Client: The only tryptophan in this HEPN domain-containing protein sits in our site, a patch of helices and a loop.

The target is: MKAIDDLSEKAQRFLATATKAIEIGDYDSCASRCYYAMFFMAEAALLTKGLTASSHKGVLSLFSQHFVRAGIFPRSMGRLLNDAYDKRVIGDYGIGLMLDPNEVQQLLIDAQAFVQSVSAYLEQWKQNQETNSAN

The starting nanobody is: QLQLQESGPGLVKPSETLSLTCTVSGGSVSDPYYHWGWIRQPPGKGLEWIGHILVLGFSDYNPSLENRVTISVDTSKNQFSLKLSSVTAADTAVYYCARGSFFNPRGDHRGQGTLVTVSS

Modelled complex:
């Protein structure tokens, strides 16, 4: 419960930072913050199933297996997380490859929607836990 | 009382696009807890899941249909829709709209269904 709430709060802070980064034209920082916000929500979702991983690829793989392939989240959410991971890796190389500002603006919109959708799952999961505990 | 009502043409010519709308009453397509989707039952066969969408735009489709199917939401009309392109006689079925949740994503409530016949 507390670890899930901490990850969700951290995801919201990262989205707030991403919004400020895009306002000043720092598209690399915006894309990185968007990825981490979604990554923290994926970790929070995994905790509802008692799962953790020690690597980014491990979290992405478990999220795909236990949430996307299981049919809990649509496949487009899995694709978004993987695409955002790739953009973060490209941006982190510090090379002349620039991220398209329009794609980063769309990534911010999509990351906000991803975080909201996983938050809805977490809220529904919490309600189910409270109902089961009352029995 | 949640009610889902399918509407659209009952007859579609081969190679054209099948287009259906589901009108939601007693609930909201804007509710982020639910998946809004479509299933179908060809004559003499079982139910086949077509796909679903969250209001925020994330979608999932049956792999056998995904090249031809689009589901969309119109929050202003409290409706969601199905478009299935390039239809053949194999697409003749009773089509149902459905609401699912994260714990029953393929449907916990569905409409009465509407027969769509693909015929010359």
């Amino acid at each position: 419960m507390k670890a899930i709430d901490d990850l969700s709060e951290k995801a919201q802070r990262f989205l707030a930072t991403a919004t400020k980064a895009i306002e000043i034209g720092d598209y690399d920082s915006c894309a990185s913050r968007c990825y981490y916000a979604m990554f923290f929500m994926a970790e929070a979702a995994l905790l509802t199933k008692g799962l953790t991983a020690s690597s980014h690829k491990g979290v992405l793989s478990l999220f795909s297996q236990h949430f996307v392939r299981a049919g809990i989240f649509p496949r487009s959410m899995g694709r978004l997380l993987n695409d955002a991971y790739d953009k973060r890796v490209i941006g982190d190389y510090g090379i002349g490859l620039m991220l398209d500002p329009n794609e980063v603006q769309q990534l911010l919109i999509d990351a906000q929607a991803f975080v909201q959708s996983v938050s809805a799952y977490l809220e529904q999961w919490k309600q189910n836990q409270e109902t089961n505990s009352a029995n | 009382q949640l009610q889902l009502q399918e509407s659209g043409p009952g007859l579609v010519k081969p190679s054209e696009t099948l287009s259906l709308t589901c009108t939601v009453s007693g609930g909201s397509v804007s509710d982020p807890y639910y998946h809004w989707g479509w299933i179908r039952q060809p004559p003499g066969k079982g139910l086949e899941w077509i796909g679903h969408i969250l209001v925020l735009g994330f979608s999932d489709y049956n792999p056998s249909l995904e090249n031809r199917v689009t589901i969309s939401v119109d929050t202003s009309k409290n409706q969601f829709s199905l478009k299935l392109s390039s239809v053949t006689a194999a697409d003749t079925a009773v089509y149902y709209c459905a609401r699912g949740s994260f714990f029953n994503p393929r449907g916990d409530h569905r409409g009465q269904g509407t027969l769509v016949t693909v015929s010359s």

How do they meet?

Consultant: Numbering each chain sequentially, without an antibody scheme, that is target Trp125, touched by binder Phe103 in CDR3. Binder Phe102 lies against target Ile72, Phe73, Ala120 and Tyr121. In CDR2, binder Phe58 covers a largely nonpolar patch including target Pro74, Met77, Leu80 and Phe114. All structures and outcomes here are computed, not measured.

Client: Take binder Phe58 to Arg, Asp60 to Arg and Phe102 to Met. Is that mutant predicted to bind less well than the start?

Consultant: Yes, far less well, with no reliable pose. Both rings go, and an arginine replaces the aspartate that formed a salt bridge with target Arg75. Lost packing and charge repulsion are plausible causes.

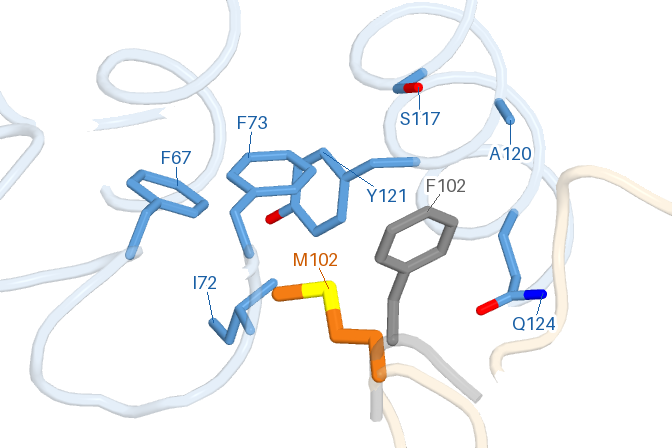
Binder Phe102 to Met, overlaid on the earlier pose, with the old side chain gray, the new orange, and target residues including Phe73 and Tyr121 blue. Dashes in these pictures mark polar contacts in a single prediction; the text counts only contacts that most of the models share.

Client: Is Val55 to Asn, Gly57 to Arg and Ser59 to Ala, all in CDR2, an upgrade?

Consultant: Yes, a predicted upgrade, and now the running best. Two previously idle positions probably explain it: Asn55 hydrogen-bonds to target Gln116, Ser117 and the Ala113 backbone, while Arg57 forms a salt bridge with target Asp110. Ala59 still bonds to target Ser76, but loses the backbone-to-backbone link.

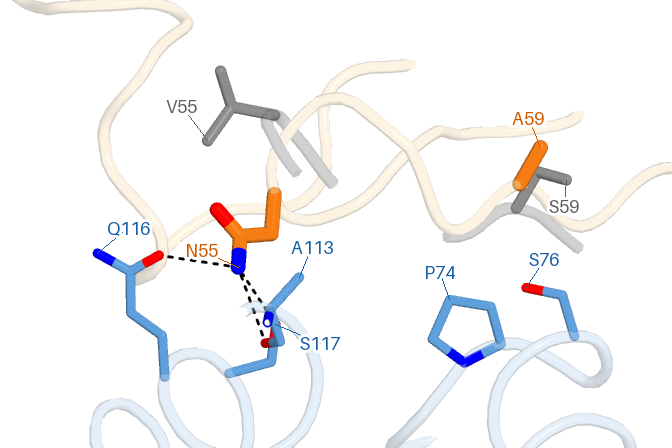
Binder Ser59 to Ala and Val55 to Asn, with target Ser76, Ala113, Gln116 and Ser117.

Client: Does Leu54 to Pro, Asn55 to Ser and Phe102 to Ile improve binding?

Consultant: No, a large predicted regression, and the placement is uncertain. Proline may distort CDR2 where Leu54 met target Pro74, serine may not reach Asn55's partners, and isoleucine lacks the ring's flat face.

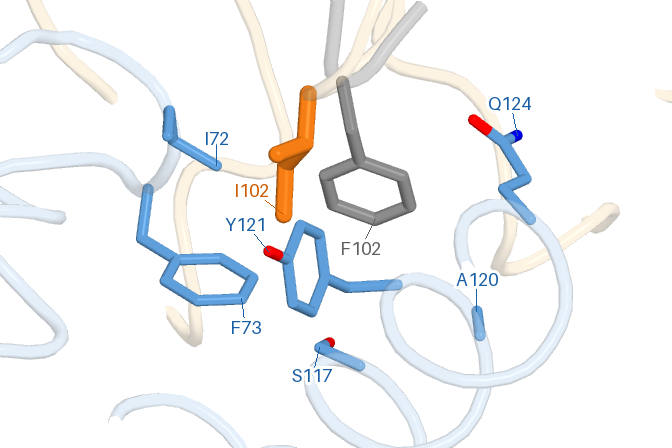
Binder Phe102 to Ile on the earlier pose, with target Phe73 and Tyr121.

Client: Do Tyr33 to Ser and His35 to Phe in CDR1, plus Leu56 to Ala, weaken binding?

Consultant: No, predicted binding is better, so all three carry forward. Ser33 gives up the tyrosine's packing against target Ala120, Glu123 and Gln124, keeping its backbone bond to the last. Phe35 trades a hydrogen bond to the target Ile72 backbone for contact with Pro74. Position 56 has no stable partner before or after. These contacts don't readily explain the gain.

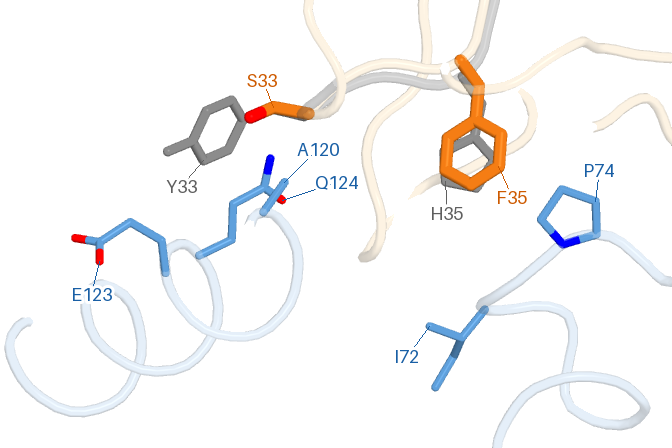
Binder Tyr33 to Ser and His35 to Phe, with target Ile72, Pro74 and Gln124.

Client: Would Arg57 to Ala, Ala59 to Glu and Tyr61 to Phe be an upgrade?

Consultant: No, more of a sidegrade in the prediction, so the running best stays. Binder positions 59 and 61 still reach target Ser76 and Arg75 through their backbones, which may explain their tolerance here. The salt bridge to target Asp110 disappears, suggesting it is dispensable unless the other edits compensate.

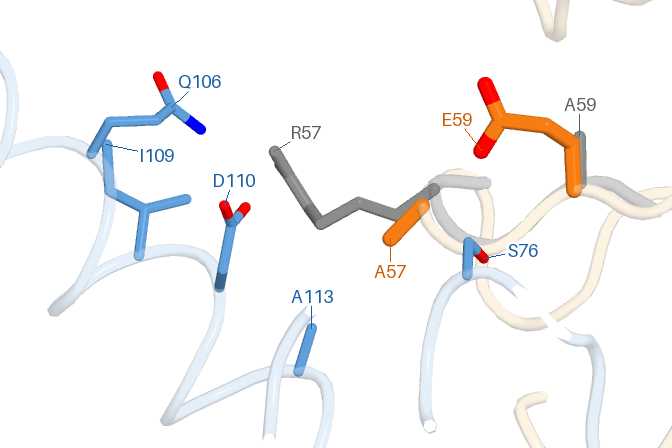
Binder Ala59 to Glu and Arg57 to Ala, with target Ser76 and Asp110.

Client: Is Ala59 to Phe, Tyr61 to Asp and Phe102 to Glu an improvement?

Consultant: No, a steep computed regression, without a trustworthy pose. Putting a carboxylate among target Ile72, Phe73 and Tyr121 is probably costly, since it would shed water without finding a countercharge. The other edits may contribute.

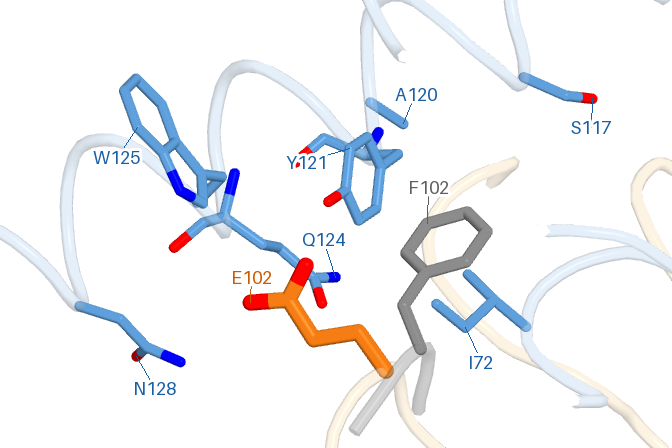
Binder Phe102 to Glu on the earlier pose, with target Ile72 and Tyr121.

Client: With Leu54 to Asn, Arg57 to Gly and Ala59 to Thr, does it bind less well?

Consultant: Yes, far less well, as modelled. Asn54 hydrogen-bonds to target Ser117 but leaves Pro74, while binder Asn55 loses its bonds to target Ser117 and Ala113, so the asparagines may compete. Gly57 drops the salt bridge and may loosen the loop. Thr59 regains the backbone pairing with target Ser76, without rescuing the mutant.

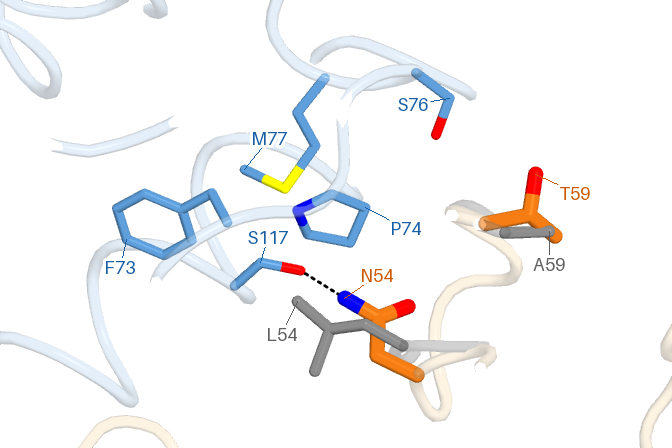
Binder Leu54 to Asn and Ala59 to Thr, with target Pro74, Ser76 and Ser117.

Client: In CDR3, is Phe102 to Tyr with Pro105 to Glu an upgrade?

Consultant: No, a large predicted downgrade. Tyr102 gains a hydrogen bond to the target Ser117 backbone but loses touch with Ile72. Pro105 only grazed target Gly71, and glutamate finds no lasting partner. The hydroxyl may fit poorly, or the loop may miss proline's rigidity.

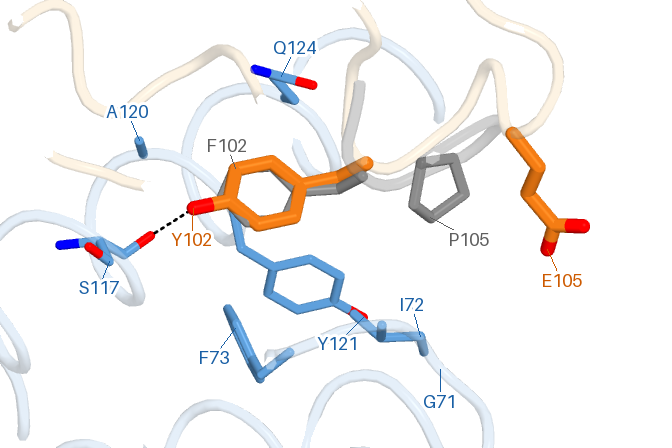
Binder Phe102 to Tyr and Pro105 to Glu, with target Gly71, Ile72 and Ser117.

Client: Does Phe35 to His with Ala59 to Thr represent an improvement?

Consultant: Yes, a computed improvement, giving a new running best. His35 keeps the contact with target Pro74 and recovers the bond to the Ile72 backbone, which a phenyl ring cannot make. Thr59 restores backbone pairing with target Ser76, perhaps because its branched side chain favors an extended strand. Either edit could be responsible.

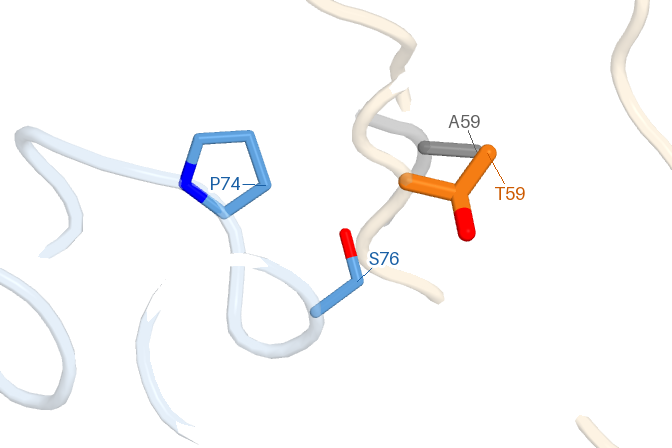
Binder Ala59 to Thr, with target Pro74 and Ser76.

Client: Does Pro32 to Ser, Phe58 to Asn and Phe102 to Met weaken binding?

Consultant: Yes, predicted binding falls sharply, and no convincing pose emerges. Pro32 in CDR1 rested against target Gln116 and Ala120, and both phenylalanines covered hydrophobic patches. Smaller or more polar replacements probably cover those surfaces poorly.

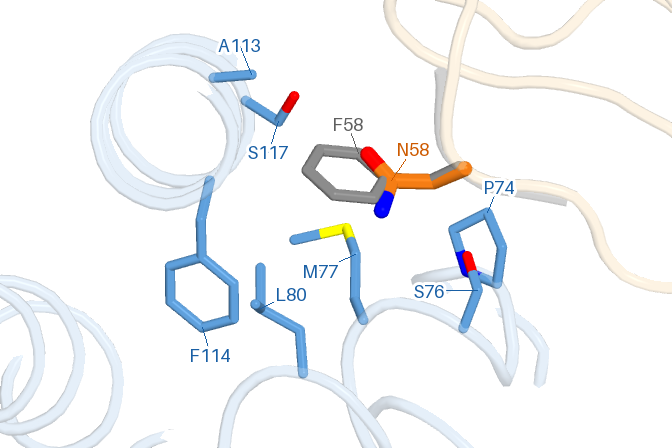
Binder Phe58 to Asn on the earlier pose, with target Met77, Leu80 and Phe114.

Client: Is Pro32 to Gln, Leu54 to Tyr and Phe58 to Leu an upgrade?

Consultant: No, a severe modelled downgrade, with the pose unresolved. Tyrosine may crowd target Pro74, and leucine, though hydrophobic, may underfill Phe58's place. Losing the CDR1 proline could matter too.

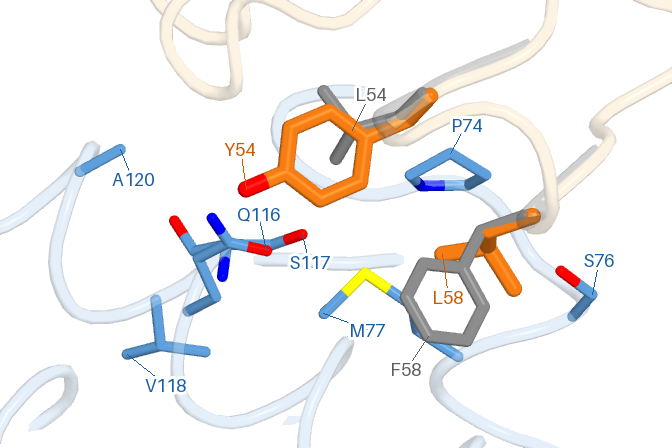
Binder Phe58 to Leu and Leu54 to Tyr on the earlier pose, with target Pro74, Met77 and Ser117.

Client: Would Leu54 to Asp, Asn55 to Phe and Arg57 to Gly improve binding?

Consultant: No, a major predicted regression, and the binder docks differently. Asp54 now hydrogen-bonds to target Tyr36 and His56, Phe55 meets target Phe14, Tyr36 and Phe40, and Gly57 brushes target Ser54. Removing CDR2's leucine packing, asparagine bonds and salt bridge together probably undermines the earlier pose.

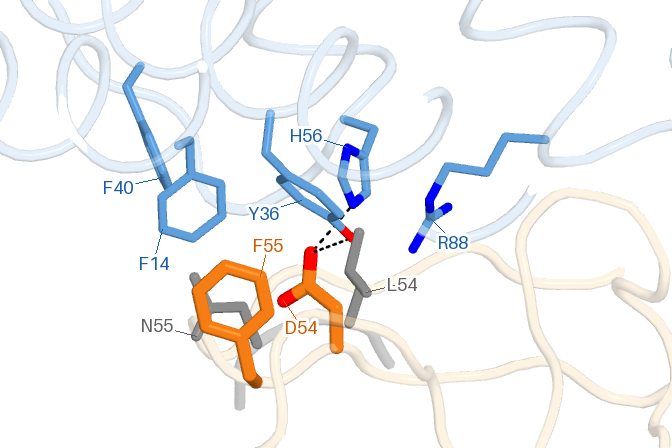
Binder Asn55 to Phe and Leu54 to Asp, the old binder overlaid on the new pose, with target Tyr36, Phe40 and His56.

Client: Does a mutant with Ser33 to Tyr, His52 to Leu and Phe58 to Ile bind less well?

Consultant: Yes, much less well in the prediction. Tyr33 regains its old packing, and Leu52 in CDR2 settles against target Pro74, which histidine only skimmed. But Ile58 misses target Leu80 and Phe114, and binder His35 loses its hold on target Ile72 and Pro74. Those losses seem to outweigh the gains.

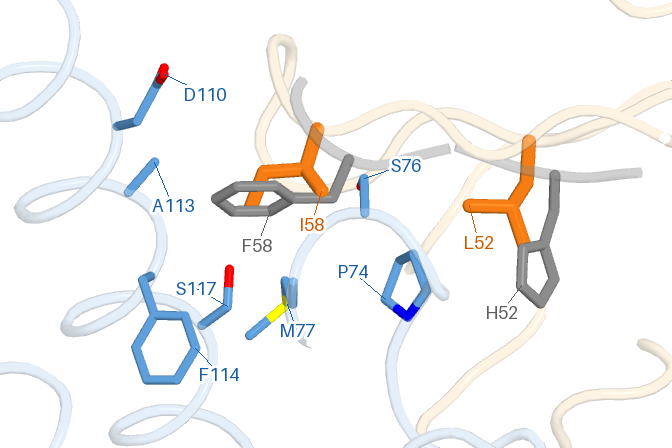
Binder Phe58 to Ile and His52 to Leu, with target Pro74, Met77 and Phe114.

Client: Is Thr59 to Met with Pro105 to Gly an upgrade?

Consultant: No, a predicted downgrade. Met59 preserves the bonds to target Ser76, so suspicion falls on Gly105. It loses proline's contact with target Gly71 and may loosen CDR3, where Phe103 parts from target Asn128.

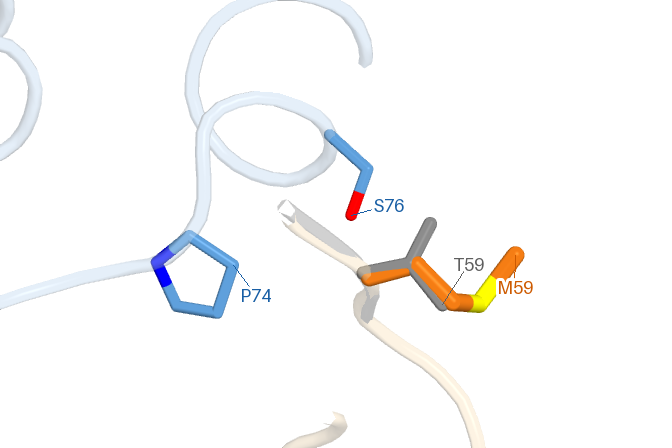
Binder Thr59 to Met, with target Pro74 and Ser76.

Client: Is Ser33 to Gly with Leu54 to Ile an improvement?

Consultant: No, a computed regression. Glycine keeps the backbone bond to target Gln124 but lacks the hydroxyl that also bonded there. Ile54 still touches target Pro74, though its branching might disturb neighbors: binder His35 slips off that proline, and binder Asp60 loses its bond to the target Arg75 backbone.

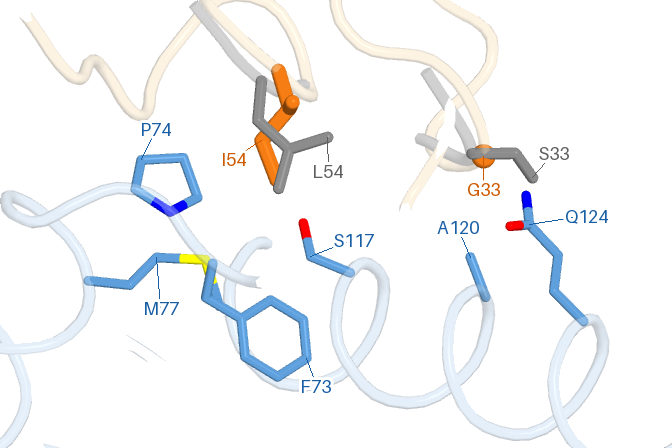
Binder Leu54 to Ile and Ser33 to Gly, with target Pro74 and Gln124.

Client: Do His35 to Tyr, Ser101 to Phe and Phe102 to Asn weaken binding?

Consultant: Yes, modelled binding is far weaker. Tyr35 keeps histidine's contacts, and Phe101 in CDR3 finds no steady partner where serine brushed target Gln124. Asn102 is the likeliest cause: it touches target Tyr121 and bonds to Gln124, but abandons the nonpolar Ile72, Phe73 and Ala120.

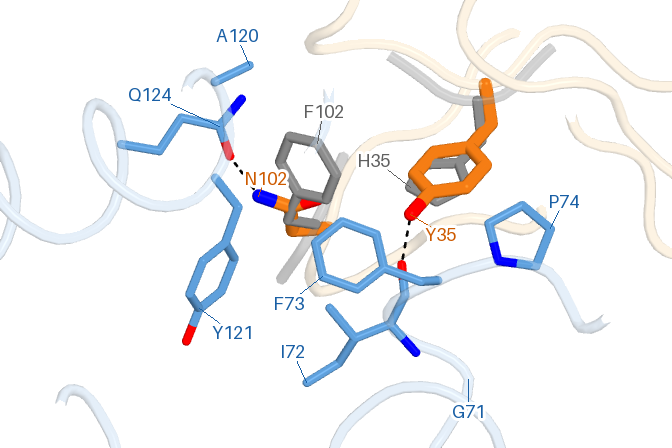
Binder Phe102 to Asn and His35 to Tyr, with target Ile72, Phe73, Tyr121 and Gln124.

Client: Which design comes out best overall?

Consultant: The one carrying Tyr33 to Ser, Val55 to Asn, Leu56 to Ala, Gly57 to Arg and Ser59 to Thr, with His35 restored. It is predicted to bind far better than the start, with a confidently modelled interface.

Its sequence is: QLQLQESGPGLVKPSETLSLTCTVSGGSVSDPSYHWGWIRQPPGKGLEWIGHILNARFTDYNPSLENRVTISVDTSKNQFSLKLSSVTAADTAVYYCARGSFFNPRGDHRGQGTLVTVSS

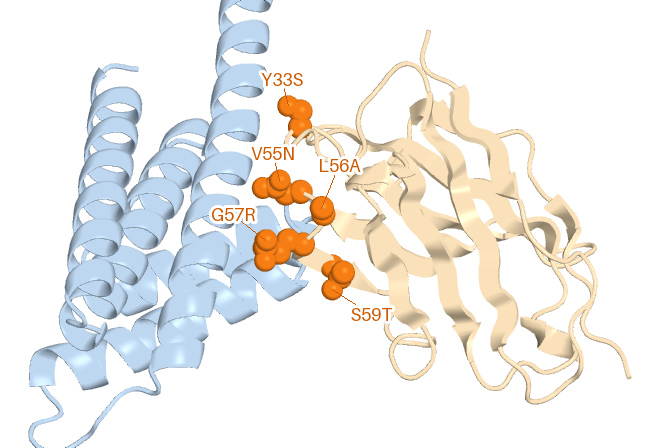
The whole final complex, target pale blue and binder pale orange, with side chains that differ from the start as orange spheres.

Client: So what does this target want from a binder?

Consultant: The predictions favor two phenylalanine anchors: binder Phe58 against target Met77, Leu80 and Phe114, and binder Phe102 against target Ile72, Phe73 and Tyr121. Every mutant replacing either fared far worse, though always alongside other edits. Binder Leu54, Phe103 and Pro105 extend the packing to target Pro74, Trp125 and Gly71, respectively.

Around those, they favor compact hydrogen-bonding residues: binder Asn55 for target Gln116 and Ser117, binder Ser33 for target Gln124, binder His35 for the target Ile72 backbone, and binder Thr59, whose backbone pairs with target Ser76. Binder Asp60 and framework Glu66 match the charge of target Arg75, while binder Arg57's salt bridge looks negotiable.

They argue against shrinking the anchors or making them polar, replacing Leu54, and introducing glycine at contacting loop positions. A new hydrogen bond is unlikely to repay lost hydrophobic packing here.